# Minibinder edits against a Fibrobacter histidine phosphatase family protein

The target is a histidine phosphatase family protein from Fibrobacter sp.

Target sequence: MKTTVYLVRHGDIDLADRIPGRAPGLHLSSHGVKQAQRVSELLSGAGLDAIYSSPLDRAVETAEPLSMVSGLQIIKSEQLIEIDFGEWTGCRFEDLEEDFRWKQFHFYRNGCLIPGGELMVQVQSRMVGEVMRIVKNHSGKSVAVFSHNDPVKSVLAFFAGLSLDLFLRITVSTGSVSVLDFYDDAAVIRCVNITGKSLSIDTR

Starting minibinder: GSEELYEKWAKAIGEVLEENSQIRLSDDLKMIAFAELAALQVEAIEAGYTEKEITKAGNRISKAIDAKIKEILSR

The two are predicted to dock like this:
């Protein structure tokens, strides 16, 4: 029996100069709204059983067009929330360039302690745990899960058997869909980082 | 002080990078260097160095890592 998870990174928020983290009041840009609509178009024919989302506005907003066309409510889950960037939250990227821990976070991501924040392995643990809980609750069905860059990559890395330190080698764009198929004793990554219309995506 | 940390760290990280100098991907060399640095950071904390000393040495060593990797890859 196959359970399918459509893992979605929220749309663009037009914040290019600093770390958004878990800061409140960040909403989709006009581009992000178009991405959310495209996600709805991509997934409307998938026969979804449920929609789960990070509680952050940008993730919920990305799920809203799909929620409206499917008639499914968005189920918020705290386990799907963005990595806690701690003291780096709201910092400008140009200010972080002088901090060796910021560079270390890029090249040795699992071993880097974000000051006051989460370890990447903690993010992976809560994300994989929540995905598996959702899979168990929707056996034989399809679900959409809306989250953020690092959480999505942590799930992909787990099921691909990839090191968390090198997961920046996986691209997960804003508004992208990655597809995971779960069987009784196996998980398969079907697609990663689908951002546009595709007949192969629409037929699978 | 931070100078003592830098000198120790530069030696240890330079040795690890040299041992891996056949590697041709910059990101692999960077991961190796920053993994070694993470171990050295724990050692410094246990030895009683302050966060300020560690940060100052770390910021300095980060630049040295870039320079060393660039040199290795130019061979």
């Amino acid at each position: 029996m196959k359970t399918t998870v459509y893992l979605v990174r929220h749309g663009d928020i037009d914040l290019a100069d600093r770390i958004p983290g878990r800061a409140p009041g960040l909403h989709l840009s006009s581009h992000g709204v178009k991405q959310a609509q495209r996600v709805s178009e991509l997934l409307s024919g998938a026969g979804l059983d449920a929609i789960y989302s990070s509680p952050l506005d940008r993730a919920v907003e990305t799920a809203e067009p799909l929620s409206m066309v499917s008639g499914l409510q968005i189920i918020k889950s705290e386990q799907l929330i963005e990595i806690d960037f701690g003291e780096w939250t709201g910092c400008r990227f140009e200010d972080l360039e002088e901090d060796f821990r910021w560079k270390q976070f890029h090249f040795y991501r699992n071993g880097c302690l974000i000051p006051g924040g989460e370890l990447m392995v903690q993010v992976q643990s809560r994300m994989v745990g929540e995905v598996m809980r959702i899979v168990k609750n929707h056996s034989g069905k399809s679900v959409a899960v809306f989250s953020h860059n690092d959480p999505v990559k942590s799930v992909l890395a787990f099921f691909a058997g990839l090191s968390l330190d090198l997961f920046l080698r996986i691209t997960v764009s804003t508004g992208s869909v990655s597809v995971l198929d779960f069987y009784d004793d196996a998980a398969v990554i079907r697609c990663v980082n689908i951002t546009g219309k595709s007949l192969s995506i629409d037929t699978r | 002080g931070s100078e003592e940390l830098y000198e120790k760290w530069a030696k240890a990280i330079g040795e690890v990078l040299e041992e891996n100098s056949q590697i041709r991907l910059s990101d692999d060399l960077k991961m190796i260097a920053f993994a070694e640095l993470a171990a050295l950071q724990v050692e410094a904390i246990e030895a009683g160095y302050t966060e300020k000393e560690i940060t100052k040495a770390g910021n300095r060593i980060s630049k040295a890592i870039d320079a060393k990797i660039k040199e290795i890859l130019s061979r």

All structures and binding effects here are computed and would need confirming by experiment.

## D28->Y

Against the starting design, D28->Y is predicted to leave a poorer binder. D28, on the binder's second helix, forms a salt bridge with target R169, whereas tyrosine only grazes R169 and nearby L166. The binder's D27 takes up a bridge to the arginine, but that apparently does not make up for the lost charge at 28. The edit is dropped.

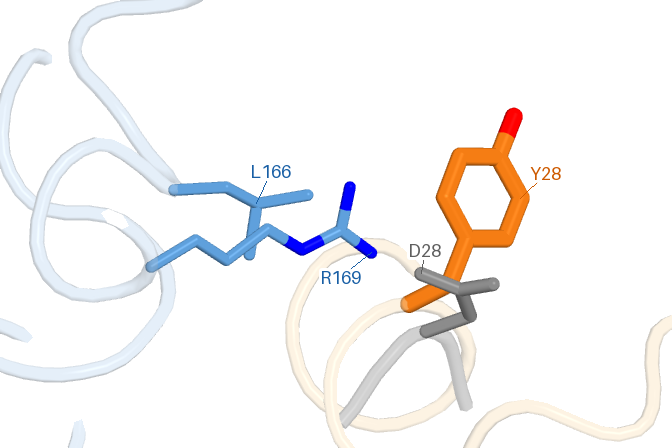
D28->Y beside target L166 and R169, with the old side chain in gray, the new one in orange and target residues in blue. Here and below, any dashes link polar atoms that lie close in one sampled model; some don't hold up in repeat predictions, and the text doesn't count them.

## S62->V

Put simply, S62->V is expected to make the binder hold the target less tightly. S62, on the third helix, rests against target F100. Valine keeps that contact and also reaches target K103, so the contacts do not explain the decline. Serine stays.

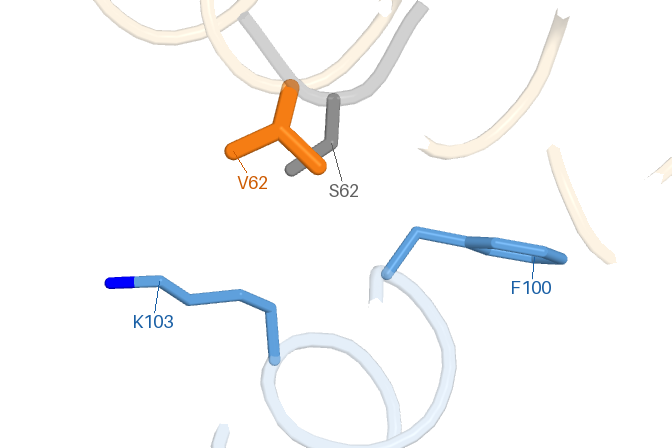
S62->V with target F100 and K103.

## N59->K

The binder bearing N59->K is predicted to stick far worse than the starting design. On the third helix, the amide of N59 hydrogen-bonds to the backbone of target F100. Lysine cannot be placed reliably, so its contacts are unknown, though a long, flexible side chain is plausibly a poor substitute for a short link to the backbone. N59 is kept.

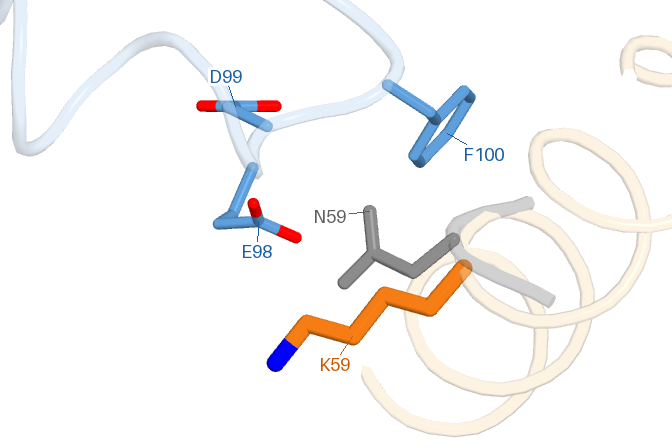
N59->K near target E98, D99 and F100.

## D27->E and A38->S

On a quick pass, D27->E with A38->S seems to help predicted binding. Both sit on the second helix. Position 27 leans on target F107 with either acid. Serine at 38 retains alanine's contact with target Y108 and reaches the loop residue G111, hydrogen-bonding to its backbone. That bond is the likeliest source of the gain, but the edits are not tested apart. Both are carried forward in what becomes the best design so far.

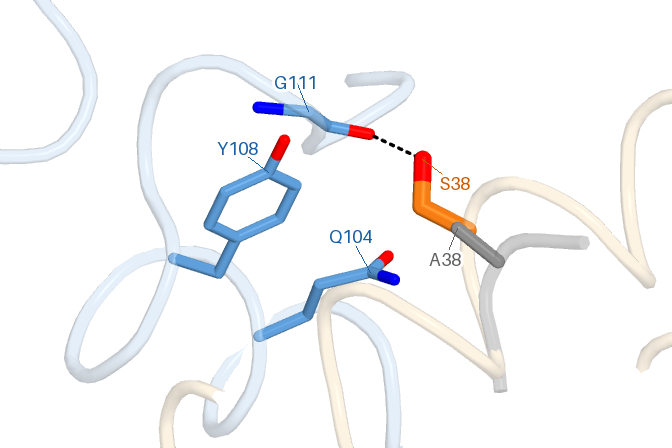
A38->S with target Q104, Y108 and G111.

## Q41->E

Against the best design so far, Q41->E is predicted to leave a much poorer binder. Q41, on the second helix, lies against target F100 and hydrogen-bonds to target Q104. Glutamate stays on F100 but trades that bond for a salt bridge with target R101. Elsewhere, binder K63 pairs with target E98, and binder F34 loses its backbone hydrogen bond to Q104. Hydrogen bonding to Q104 appears to be worth more than the new charge pairs, and glutamine is retained.

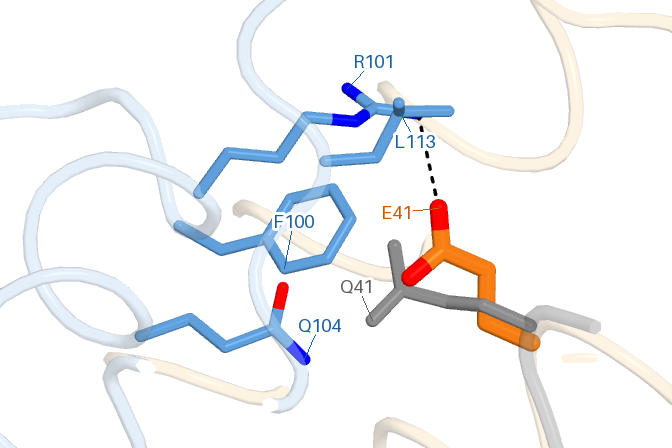
Q41->E among target F100, R101, Q104 and L113.

## N59->K again

Made this time on the binder carrying E27 and S38, N59->K is expected to loosen the hold on the target greatly. The lysine only brushes target F100 and does not replace asparagine's hydrogen bond to its backbone. This supports the inference that the bond matters, and N59 remains.

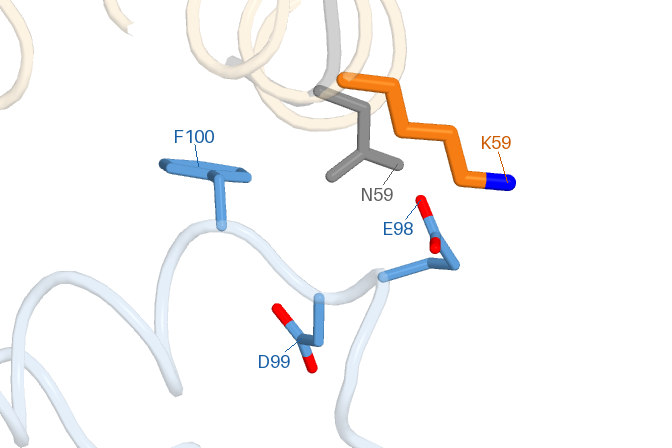
N59->K beside target E98, D99 and F100.

## L37->F and N59->Y

The binder bearing L37->F and N59->Y is predicted to stick far worse than the best design so far. L37, on the second helix, touches target F100, while N59 bonds to the backbone of the same residue. Neither new ring has a dependable modelled position. Losing the asparagine could be enough, as the lysine designs suggest, so this says little about phenylalanine at 37. Neither edit is kept.

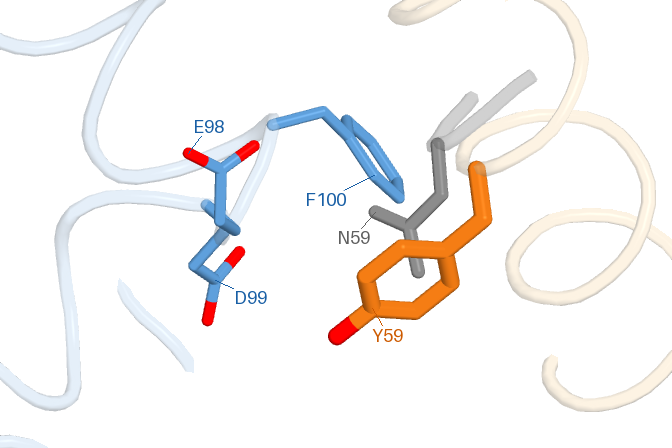
N59->Y near target E98, D99 and F100.

## D28->Q

At first look, D28->Q seems to hurt predicted binding badly. The salt bridge with target R169 disappears, and glutamine finds no lasting contact with the target. Both neutral replacements fare worse than aspartate, which suggests that this position needs its negative charge. Tyrosine's smaller penalty may reflect the substitute bridge from binder D27 in that design. D28 stays.

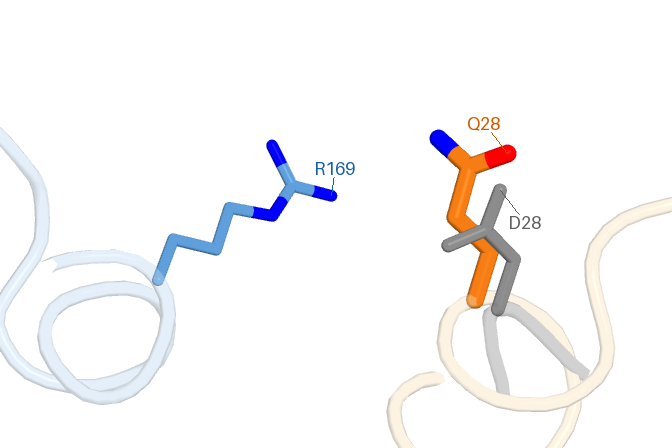
D28->Q with target R169.

## A35->K

Compared with the best design so far, A35->K is predicted to give a better binder. A35, on the second helix, touches target Y108. Lysine preserves that contact and adds a salt bridge to D165 in a target loop. Its shape seems well suited here, with a hydrocarbon stem that can lie along the tyrosine and a charged tip that reaches the acid. K35 joins E27 and S38.

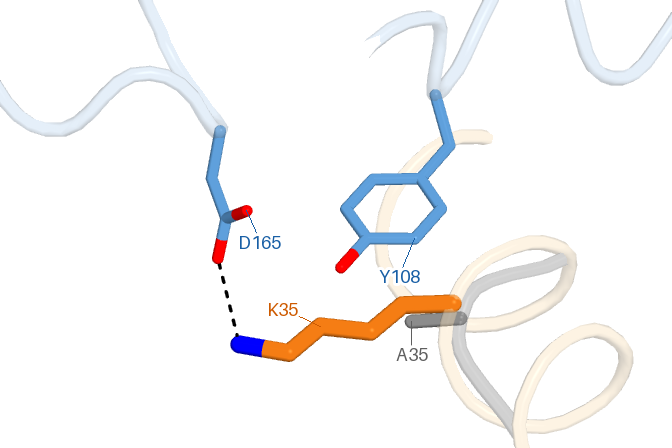
A35->K with target Y108 and D165.

## K30->Y

In short, K30->Y is expected to make the binder grip the target more tightly. K30, on the second helix, rests against target F107. Tyrosine covers both F107 and target K103, and binder M31 gains contact with target D165. A ring offers a broader surface to the phenylalanine and the lysine's stem, and the edit also removes a positive charge near K103. Either effect could contribute. Y30 is carried forward.

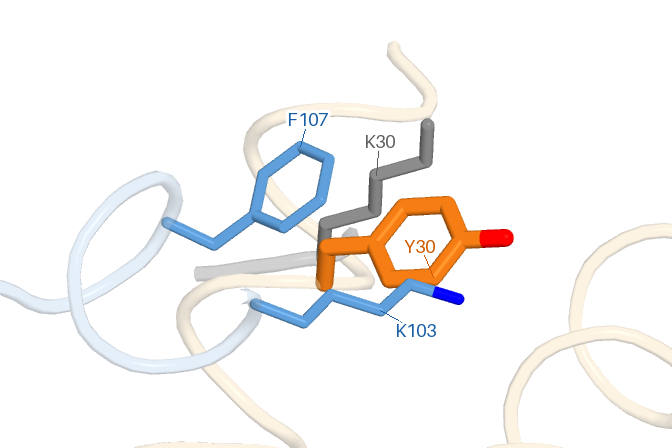
K30->Y with target K103 and F107.

## S62->D and D66->S

The binder bearing S62->D and D66->S is predicted to stick about as well as the best design so far. The pair moves an acid one turn along the third helix. D62 keeps serine's contact with target F100 and takes over the salt bridge to target K103, while S66 hydrogen-bonds to that lysine. Binder E27 settles against target F107, and binder M31 slips off target D165. The even result suggests that K103 can be paired from either position. With no clear gain, S62 and D66 stay.

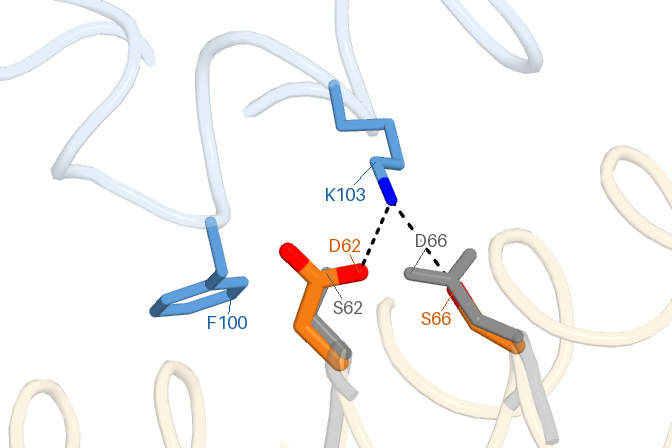
S62->D and D66->S with target F100 and K103.

## S38->M and Q41->F

On a quick pass, S38->M with Q41->F seems to hurt predicted binding severely. Methionine still touches target Y108 and G111, phenylalanine still touches target F100, and both reach target L113. Binder S62 also gains a hydrogen bond to target K103. However, the hydrogen bonds from binder 38 to the G111 backbone and from binder 41 to target Q104 are gone. Extra hydrophobic contact apparently cannot replace them, although the blame cannot be divided between the edits. Both are dropped.

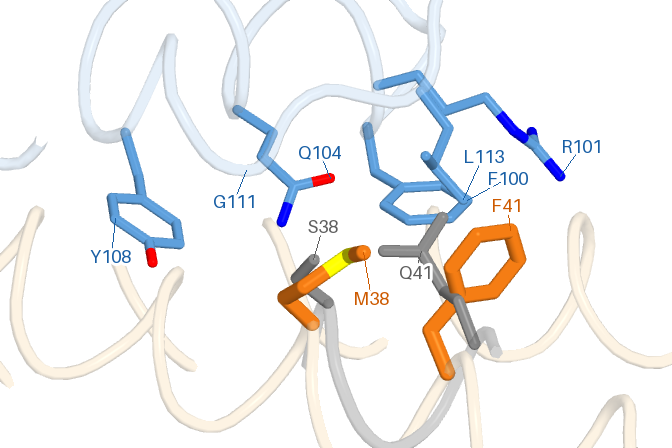
S38->M and Q41->F among target F100, R101, Q104, Y108, G111 and L113.

## Q41->I

Against the best design so far, Q41->I is predicted to leave a weaker binder. Isoleucine maintains the contact with target F100 but has no polar group for target Q104, and binder M31 loses touch with target D165. Glutamate, phenylalanine and isoleucine at 41 all keep F100 and all lose the bond to Q104, which points to that bond as glutamine's advantage. Q41 is kept.

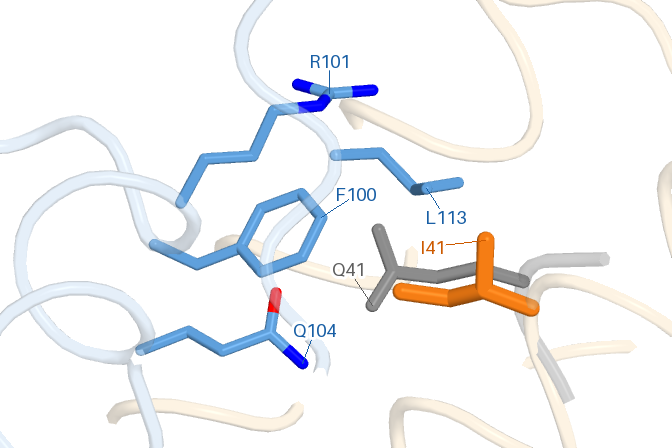
Q41->I among target F100, R101, Q104 and L113.

## F34->V and L37->E

Put simply, F34->V with L37->E is expected to make the binder hold on much less tightly. F34, on the second helix, lies across target K103, Q104 and F107 and makes a backbone hydrogen bond to Q104. Valine touches the same residues but loses the bond. E37 stays against target F100, as leucine does, and forms its own hydrogen bond to Q104. Binder Q41, I54 and S62 pick up contacts with target L113, F100 and K103, respectively.

The likely costs are a smaller side chain at 34 and a charge beside an aromatic ring at 37, though their effects cannot be separated. Neither edit is kept.

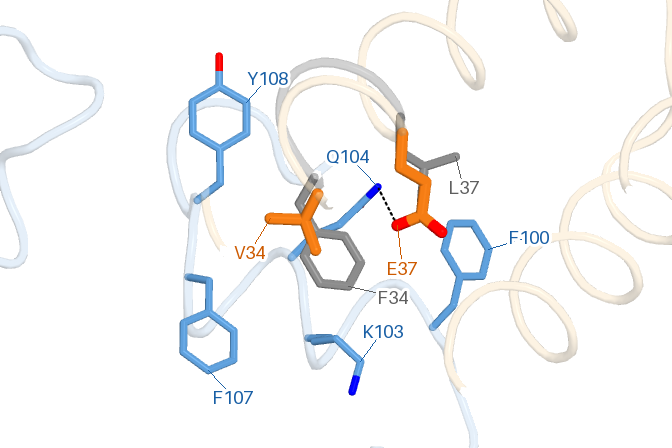
F34->V and L37->E with target F100, K103, Q104, F107 and Y108.

## Y30->F

The binder bearing Y30->F is predicted to stick about as well as the best design so far. Phenylalanine meets target K103 and F107 just as tyrosine does. The hydroxyl therefore seems dispensable, and the advantage over lysine probably comes from having an uncharged ring here. Y30 remains.

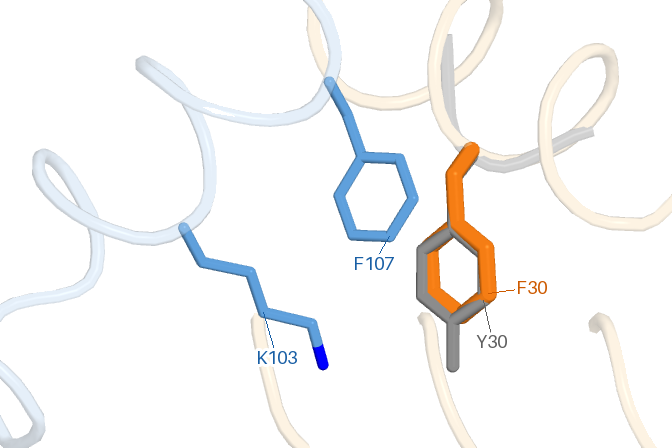
Y30->F with target K103 and F107.

## K35->I

At first look, K35->I seems to hurt predicted binding. Isoleucine still touches target Y108 but cannot pair with target D165. Binder F34 also loses its backbone hydrogen bond to target Q104, while binder S62 gains a hydrogen bond to target K103. Alanine and isoleucine both reach Y108 and both trail lysine, so the salt bridge is the probable difference. K35 stays.

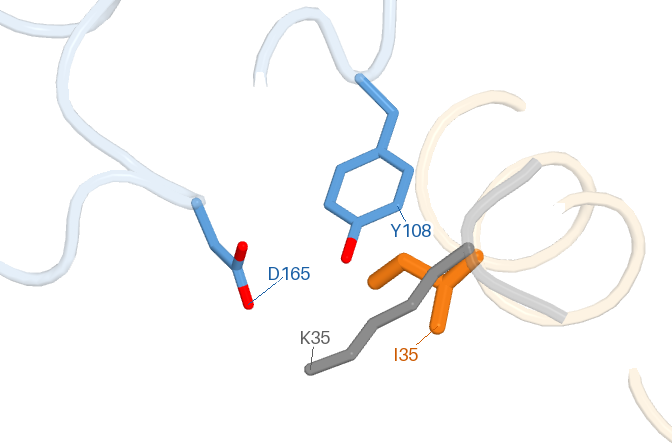
K35->I with target Y108 and D165.

## E27->Y and K35->Y

Against the best design so far, E27->Y with K35->Y is predicted to leave a far poorer binder. Y27 makes fuller contact with target F107, which E27 only skims. Y35 lies against target Y108 but gives up the salt bridge to target D165, and binder M31 loses its contact with D165 too. The missing bridge fits the isoleucine result, though the larger drop could involve either tyrosine. Both edits are discarded.

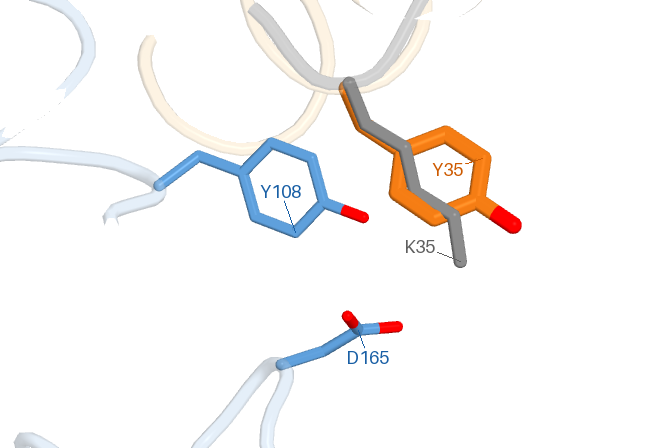
K35->Y with target Y108 and D165.

## The final design

The best design overall carries D27->E, K30->Y, A35->K and A38->S, all on the second helix. It is predicted to bind far better than the starting design, and its interface is modelled with confidence.

Final sequence: GSEELYEKWAKAIGEVLEENSQIRLSEDLYMIAFKELSALQVEAIEAGYTEKEITKAGNRISKAIDAKIKEILSR

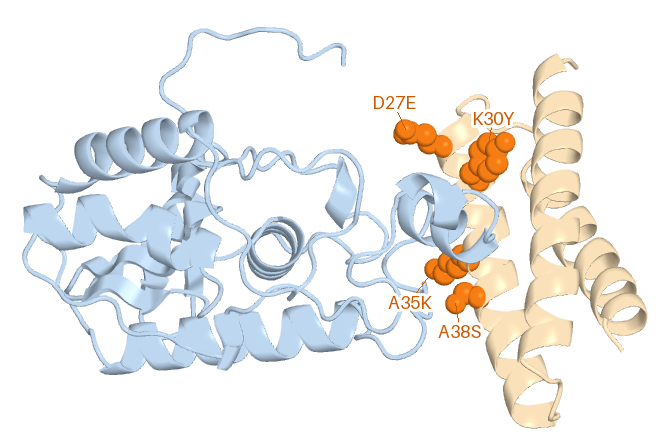
The final complex, with the target in pale blue, the binder in pale orange and side chains that differ from the start as orange spheres.

## What this target wants from a binder

The predictions favor aromatic and hydrophobic cover over the target helix bearing F100, K103, Q104 and F107. On the binder, that means a ring at 30, either tyrosine or phenylalanine, with F34 beside it and L37 against target F100. The evidence for F34 and L37 comes only from paired edits. Binder M31 touches target Y108, D165 and L166, and binder T55 hydrogen-bonds to target R101, but neither is varied.

Around this patch, the predictions favor specific polar partners: binder D28 for target R169, binder K35 for target D165, binder Q41 for target Q104, and binder N59 for the backbone of target F100. Serine at 38 suits the backbone of target G111, though its gain comes together with E27, which contributes little direct contact. Target K103 takes an acid at binder 66, or about equally well at 62 with serine at 66.

The main thing to avoid is trading these polar links for bulk or hydrophobic contact. Neutral residues at 28, lysine at 59, and glutamate or isoleucine at 41 all lower predicted binding, as do isoleucine in place of K35 and valine at 62. Added contacts alone are a poor guide here, since even new salt bridges fail to rescue a design that gives up hydrogen bonding to target Q104.